# Shaping a Minibinder to a Deazaflavin-Dependent Oxidoreductase

A tryptophan on one strand of the target marks the site studied here, flanked by a phenylalanine, two glutamates and a loop leading into a helix. The target is a nitroreductase family deazaflavin-dependent oxidoreductase from unclassified Acidobacteriota, and a 93-residue minibinder meets it with its second and third helices. All structures and binding outcomes here are computed, with no measurement behind them.

Target sequence: MFLYLTTTGRRTGLPREIEIWFTERGGHFYVIAEHRDRANWVRNIRANLHVHVRAGDRRFAGTARLVDDEREPDLAEAVKALSDAKYGWSDGLIVEITPENSWPVSPESVTARRVR

Starting binder: QLSPREEILAALREYREIFEDPNSDVRDLVEFVNQVERRVEQLDDPEARDKFKQLARAVNRISQIANLDEDVPPELRRELRRAFRAFRRAVER

The predicted pose of the binder on its target:
């Protein structure tokens, strides 16, 4: 299954949506950039880590970080194993997406009244 | 209520022109894969599952290149059309 990842264009400030394979682990979503920093969406994340995700009927805002294989070898190995098992492929730069709050997904939704 | 096979066949008819068009939007290719994947998993049909995996891989290759804002090589579009036709044949058997 592909998810839809929206980043902020680093030059335009406009939303930029891509379609990408993903895996899930430990409450995080992982996507892999086959072409690493050549991908515009990777460059956009370096400039602004705030993203939006649509995965099936799930929609959420989140934060993205680039996983350094050398600094986090156990995480990188675990994510690559999931991608290999699911898709037969794992070559690229791993990006971890962490949803902002389990509910609600927007900052305005986390006021004490929202928990009603 | 359609069976998983009937739903896949309906999607194959709906998306045929999109897969045959060398300039179709990657978003439409991805929508087919996402729409159909769960129903293929419900089939007891190893060949259809194998051909679907090959099709999904061809879509992923195009999506990864589209993310570079580069033109998709015509050979990848031909490979995609071949993979779509192979999946259709496997489901229609």
């Amino acid at each position: 299954m592909f998810l839809y990842l929206t980043t902020t264009g680093r030059r335009t400030g406009l939303p930029r949506e891509i379609e990408i394979w993903f895996t899930e682990r430990g409450g995080h979503f992982y996507v892999i950039a086959e072409h690493r920093d050549r991908a515009n969406w990777v460059r956009n994340i370096r400039a602004n880590l705030h993203v939006h995700v649509r995965a099936g009927d799930r929609r959420f805002a989140g934060t993205a970080r680039l996983v350094d294989d050398e600094r986090e070898p156990d995480l990188a190995e675990a994510v690559k194993a999931l991608s290999d098992a699911k898709y037969g492929w794992s070559d690229g730069l791993i990006v971890e997406i962490t949803p902002e709050n389990s509910w609600p997904v927007s900052p305005e939704s986390v006021t004490a009244r929202r928990v009603r | 209520q359609l069976s998983p096979r009937e739903e896949i066949l309906a999607a194959l008819r709906e998306y045929r022109e999109i897969f045959e068009d060398p300039n179709s939007d990657v978003r439409d290719l991805v929508e087919f894969v996402n729409q159909v994947e769960r129903r293929v998993e419900q089939l007891d049909d190893p060949e259809a599952r194998d051909k679907f995996k090959q099709l999904a891989r061809a879509v992923n290759r195009i999506s990864q290149i589209a993310n570079l804002d580069e033109d998709v090589p015509p050979e990848l579009r031909r490979e995609l059309r071949r993979a779509f036709r192979a999946f259709r044949r496997a489901v229609e058997r």

Every swap is in the binder, and each round builds on, and is compared with, the best design so far.

## The third helix and its neighbours

Round 1 introduces Val26Ile/Gln64Met/Leu68Thr. Val26 grazes the target's Glu19, Gln64 hydrogen-bonds to the backbone of its Ile32 and Glu34, and Leu68 rests on its His35, Arg38 and Ala39. Predicted affinity falls. Ile26 remains peripheral, Met64 packs on the target's Ile20 and Trp89, and Thr68 reaches only His35. Lost hydrogen bonds and reduced packing are both plausible causes.

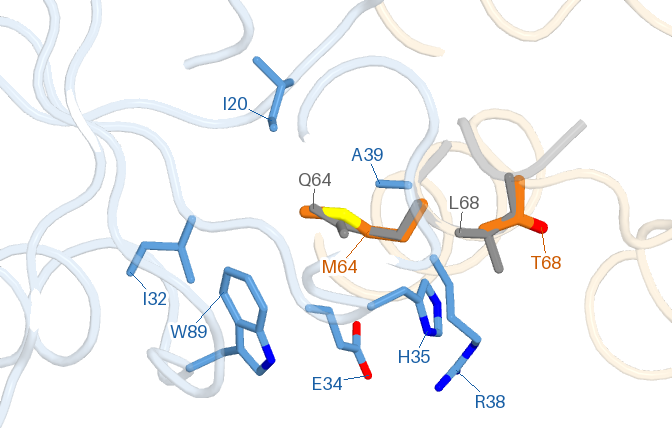
Gln64Met/Leu68Thr near the target's Ile20, Glu34, His35 and Trp89, with old side chains gray, new ones orange and target residues blue. Only one of the repeated predictions is pictured each time, with dashes for its possible hydrogen bonds; the text goes by what most predictions agree on, which may be fewer bonds.

Round 2 tries Ala56Lys, where alanine lightly brushes the target's Phe2 and Trp21. The variant's predicted affinity is much lower. Lysine adds no real contact, and the binder's Asn60 loses its packing on Phe2. A long, charged chain may fit poorly beside these rings.

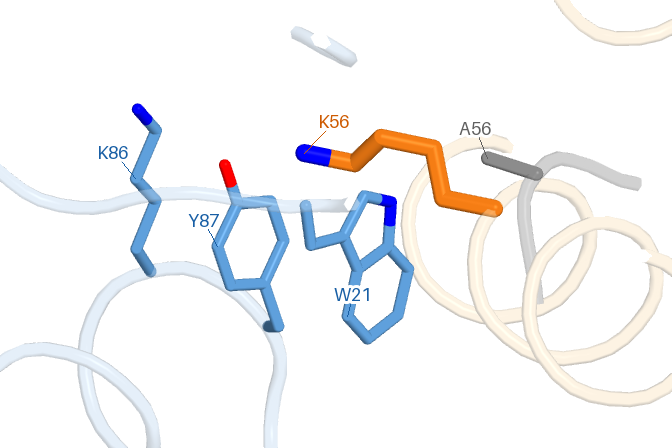
Ala56Lys near the target's Trp21, Lys86 and Tyr87.

In round 3, Gln64Trp replaces the glutamine bonded to the target's Ile32 and Glu34 backbone. This swap is expected to weaken the complex greatly. No reliable pose emerges, but the bulky indole probably cannot reproduce the amide's hydrogen bonds.

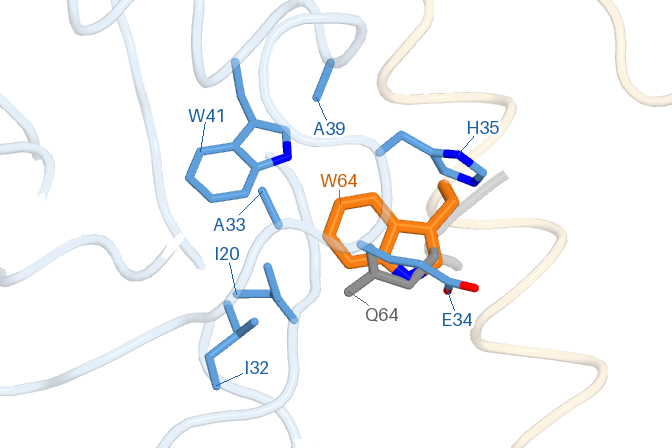
Gln64Trp among the target's Ile20, Ile32, Glu34 and His35.

Round 4 makes Ala56Ser, again at the fringe of the target's Phe2 and Trp21. The computed effect on binding is favorable, and Ser56 is carried forward. Serine's contacts remain as faint as alanine's and do not explain the gain. The binder's Arg27 adds packing on the target's Glu19, but it also does so in rounds 1 and 2.

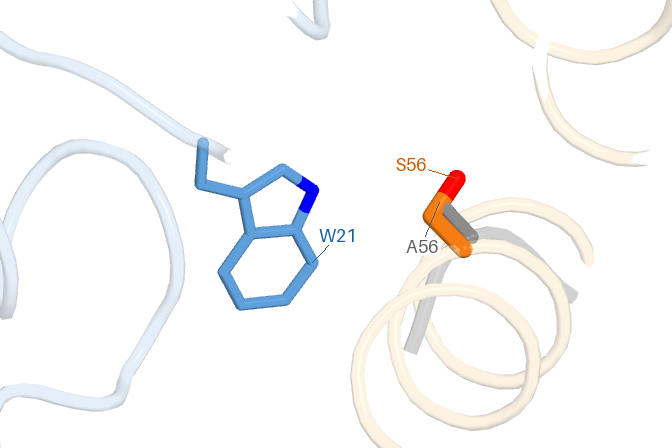
Ala56Ser beside the target's Trp21.

Round 5 combines Gln64Asn/Asn67Asp/Glu70Asn. Gln64 holds its two backbone bonds, Asn67 packs on the target's Ile18 and Trp41 and bonds to Asn40 through both backbones, and Glu70 pairs with the target's Arg38. Modelled binding weakens. Asp67 adds a side-chain bond to the Asn40 backbone, but the shorter Asn64 bonds only to Glu34, and Asn70 loses the salt bridge. These losses may outweigh anything aspartate offers.

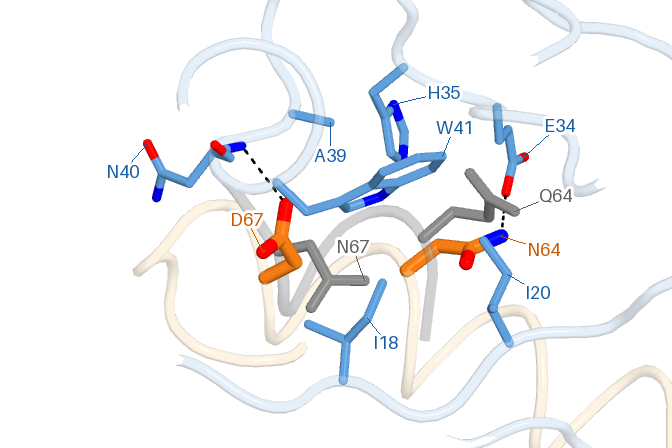
Gln64Asn/Asn67Asp near the target's Ile18, Glu34, Asn40 and Trp41.

## The strand face and the binder's two helices

Round 6 introduces Val30Leu/Glu31Ser/Ile65Val. Val30 sits on the target's Phe2, Tyr4 and Glu19, while Glu31 and Ile65 only skim its Tyr4 and His35, respectively. Predicted affinity falls sharply, and the pose is uncertain. Crowding by Leu30 is a reasonable guess, since it replaces the only closely packed residue of the three.

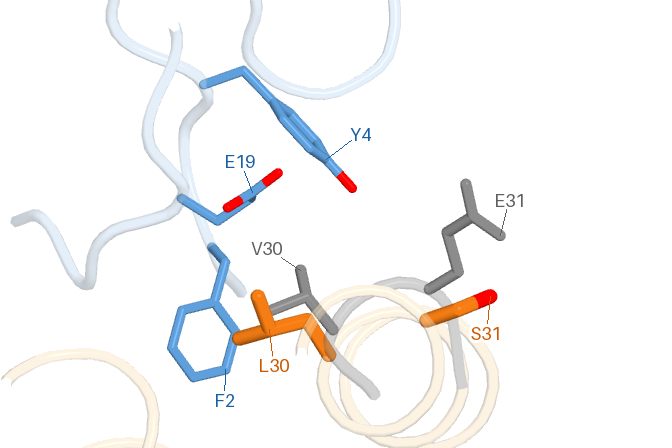
Val30Leu/Glu31Ser over the target's Phe2, Tyr4 and Glu19.

Round 7 tests Arg27Lys/Ser63Asn/Leu68Phe. Arg27 forms salt bridges with the target's Glu17 and Glu19, packs on Tyr4 and lies near the like-charged Arg54. Ser63 bonds to the target's Glu19 backbone, and Leu68 covers its His35, Arg38 and Ala39. The variant's computed affinity is far lower. The new residues keep most of these partners, yet Gln64 loses both backbone bonds and Asn67 its bond to the target's Asn40. The larger residues at 63 and 68 may displace the helix.

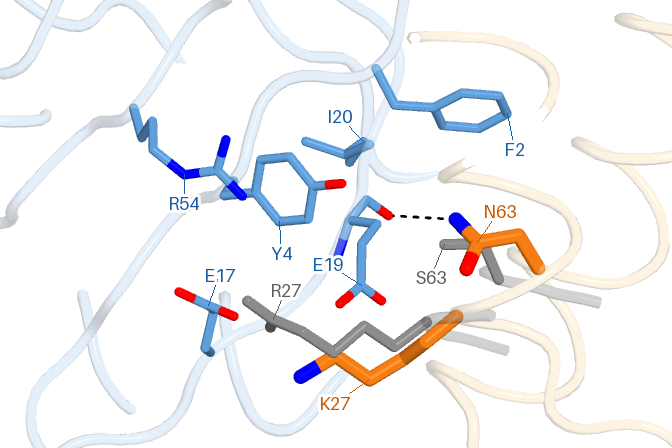
Arg27Lys/Ser63Asn near the target's Phe2, Glu17, Glu19 and Arg54.

Round 8 isolates Arg27Lys, opposite the target's two glutamates. It is expected to leave the complex about as stable, and is not kept. Lysine pairs with Glu17 and packs on Glu19. Either positive residue seems adequate, which points to the other two swaps as the trouble in round 7.

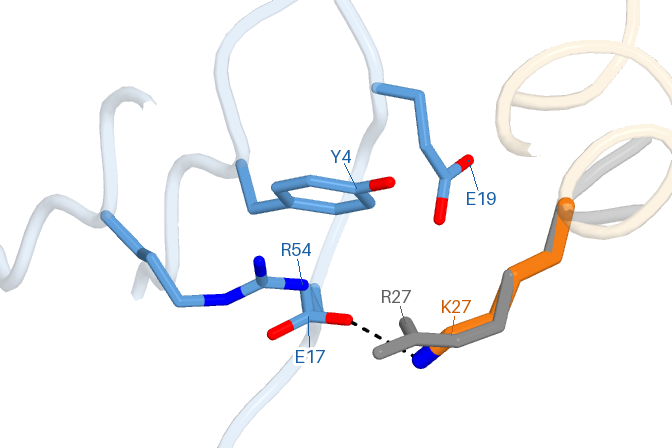
Arg27Lys facing the target's Tyr4, Glu17, Glu19 and Arg54.

Round 9 brings together Arg27Lys/Lys53Leu/Asn67Asp. Arg27 bridges the glutamates, Lys53 has no lasting contact, and Asn67 lies against the target's Ile18 and Trp41. The prediction for binding is favorable, and all three swaps are retained. Lys27 pairs with both glutamates, Leu53 packs on the target's Tyr87, and Asp67 bonds to the backbone of its Asn40 and Trp41. The binder's Ser56 and Asn60 also gain hydrogen bonds to the target's Trp21. Leucine suits an aromatic surface, and a carboxylate suits the free backbone NH groups where a helix begins, but their contributions cannot be separated.

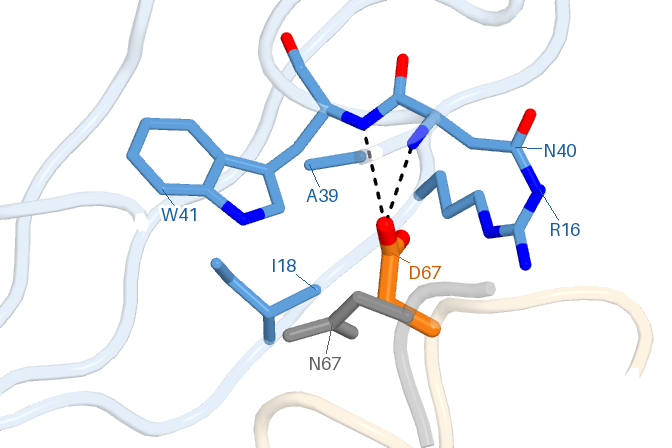
Asn67Asp beside the target's Ile18, Asn40 and Trp41.

Round 10 makes Asn34Leu, replacing a residue that packs on the target's Phe2 and bonds to its backbone. Predicted binding improves, and Leu34 is kept. Leucine covers both Phe2 and Tyr4, while the binder's Val30 gives up Tyr4. Burying the two rings is probably worth more than the lost hydrogen bond.

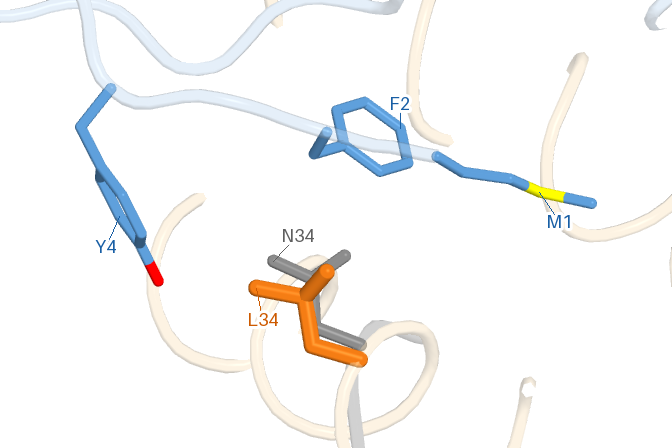
Asn34Leu against the target's Met1, Phe2 and Tyr4.

## The middle and rim of the site

Round 11 tries Ile65His, where isoleucine just reaches the target's His35. Predicted affinity stays about level, and the swap is set aside. Histidine is equally peripheral, suggesting that this position contributes little.

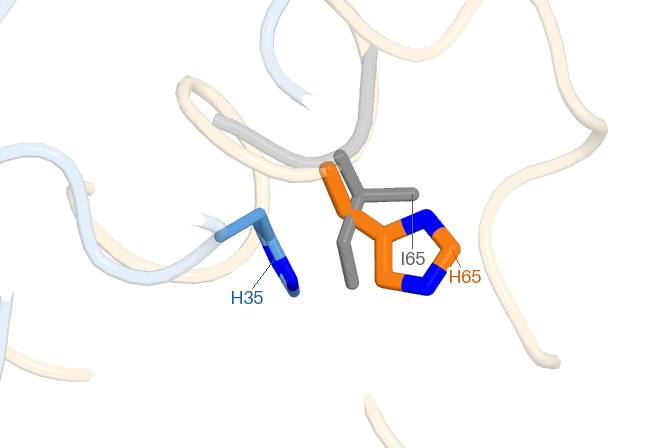
Ile65His near the target's His35.

In round 12, Ser63Gly removes the hydroxyl bonded to the target's Glu19 backbone. Computed affinity is about the same, and Ser63 stays. Glycine makes no lasting contact, so this bond appears dispensable.

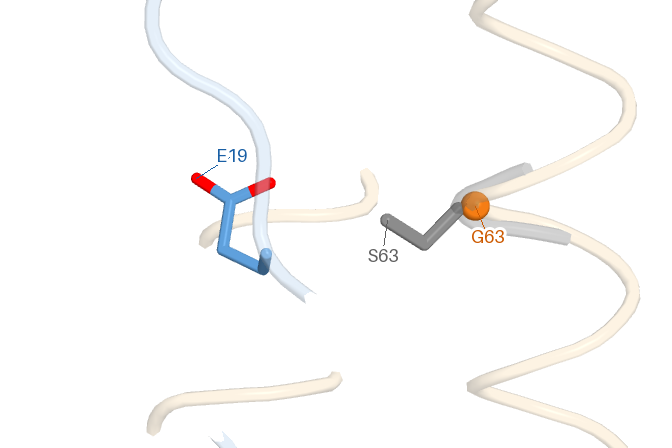
Ser63Gly opposite the target's Glu19.

Round 13 combines Val30Leu/Asn60Tyr/Asp67Leu. Val30 touches the target's Phe2 and Glu19, Asn60 packs on its Phe2 and Trp21 and bonds to the Trp21 backbone, and Asp67 holds its Asn40 and Trp41. The complex is expected to weaken greatly, and no pose is trustworthy. Added bulk at 30 and 60, or lost polar bonding at 60 and 67, could be responsible.

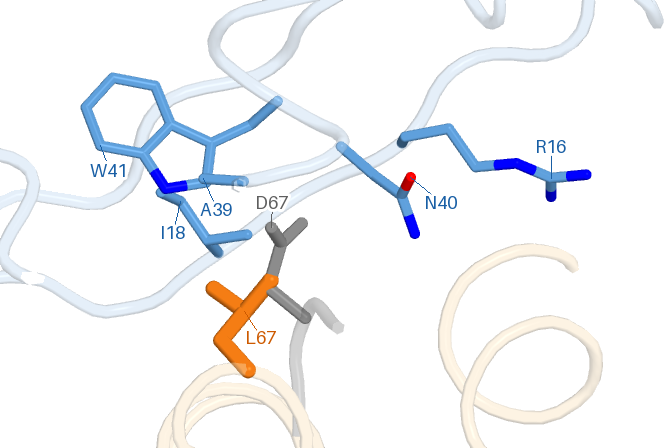
Asp67Leu near the target's Ile18, Asn40 and Trp41.

Round 14 introduces Arg57Leu/Gln64Lys/Glu70Arg. Arg57 lies on the target's Trp21 and bonds to its Tyr87 backbone, Gln64 bonds to its Ile32 and Glu34, and Glu70 pairs with its Arg38. The computed effect is strongly unfavorable, with no dependable pose. Leucine cannot make arginine's hydrogen bond, lysine lacks glutamine's amide, and Arg70 would likely face a like charge.

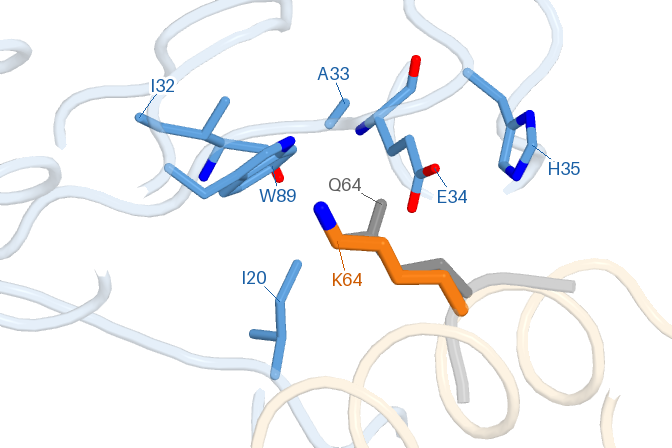
Gln64Lys, laid onto the earlier design's pose, near the target's Ile32, Glu34 and Trp89.

Round 15 tests Lys27Pro/Leu53Tyr/Glu70Phe. Lys27 and Glu70 provide salt bridges to the target's glutamates and Arg38, respectively, and Leu53 rests on its Trp21 and Tyr87. Modelled binding weakens markedly, and the pose is unresolved. Both charged side chains are gone, and proline may also distort the second helix.

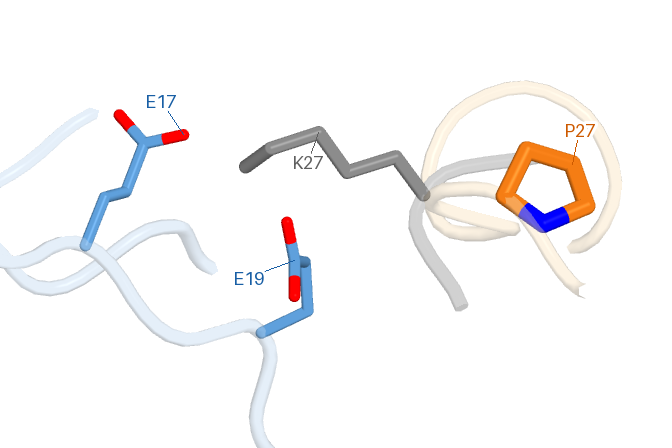
Lys27Pro, laid onto the earlier design's pose, opposite the target's Glu17 and Glu19.

Round 16 makes Asn60Trp/Leu68Asn/Glu70Asp. Asn60 sits against the target's Phe2 and Trp21, Leu68 covers its His35 and Arg38, and Glu70 pairs with Arg38. Predicted affinity falls steeply, without a reliable pose. Tryptophan may overfill position 60, though lost packing at 68 or a shorter acid at 70 could also contribute.

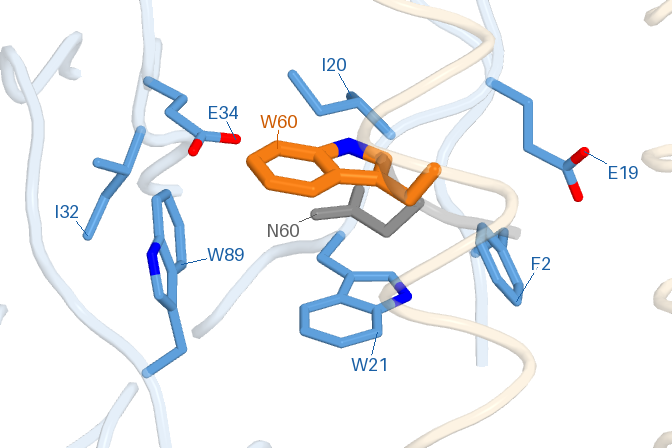
Asn60Trp among the target's Phe2, Glu19, Trp21 and Trp89.

## What the site asks of a binder

The best design overall comes from round 10 and carries Arg27Lys/Asn34Leu/Lys53Leu/Ala56Ser/Asn67Asp. It is predicted to bind far better than the start, with a confidently modelled interface.

Final binder: QLSPREEILAALREYREIFEDPNSDVKDLVEFVLQVERRVEQLDDPEARDKFLQLSRAVNRISQIADLDEDVPPELRRELRRAFRAFRRAVER

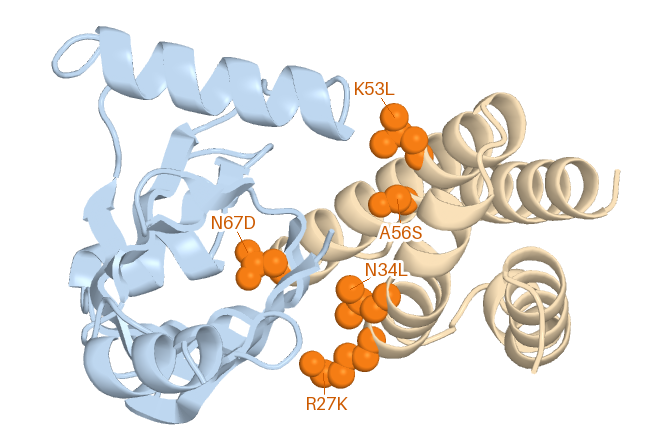
The final complex, with the target pale blue, the binder pale orange and side chains that differ from the start as orange spheres.

The predictions favor modest hydrophobic side chains over the target's aromatic rings: binder Val30, Val33, Leu34 and Val59 around Phe2, and Leu53 on Trp21 and Tyr87. Near Trp21, position 56 does best with a small serine. They also favor polar groups that reach the target's backbone, chiefly Gln64, alongside Arg57, Asn60 and Asp67. At the edges, the preferred design sets a positive residue at 27 against the target's Glu17 and Glu19, and Leu68 and Glu70 against its Arg38. Positions 63 and 65 tolerate glycine and histidine, respectively.

The clearest swaps to avoid are lysine at 56 and tryptophan at 64, and every design lacking Gln64 is predicted to bind less well. Enlarging 30, 60 or 63, or replacing Leu68 or Glu70, also looks risky, although that evidence comes only from combined swaps.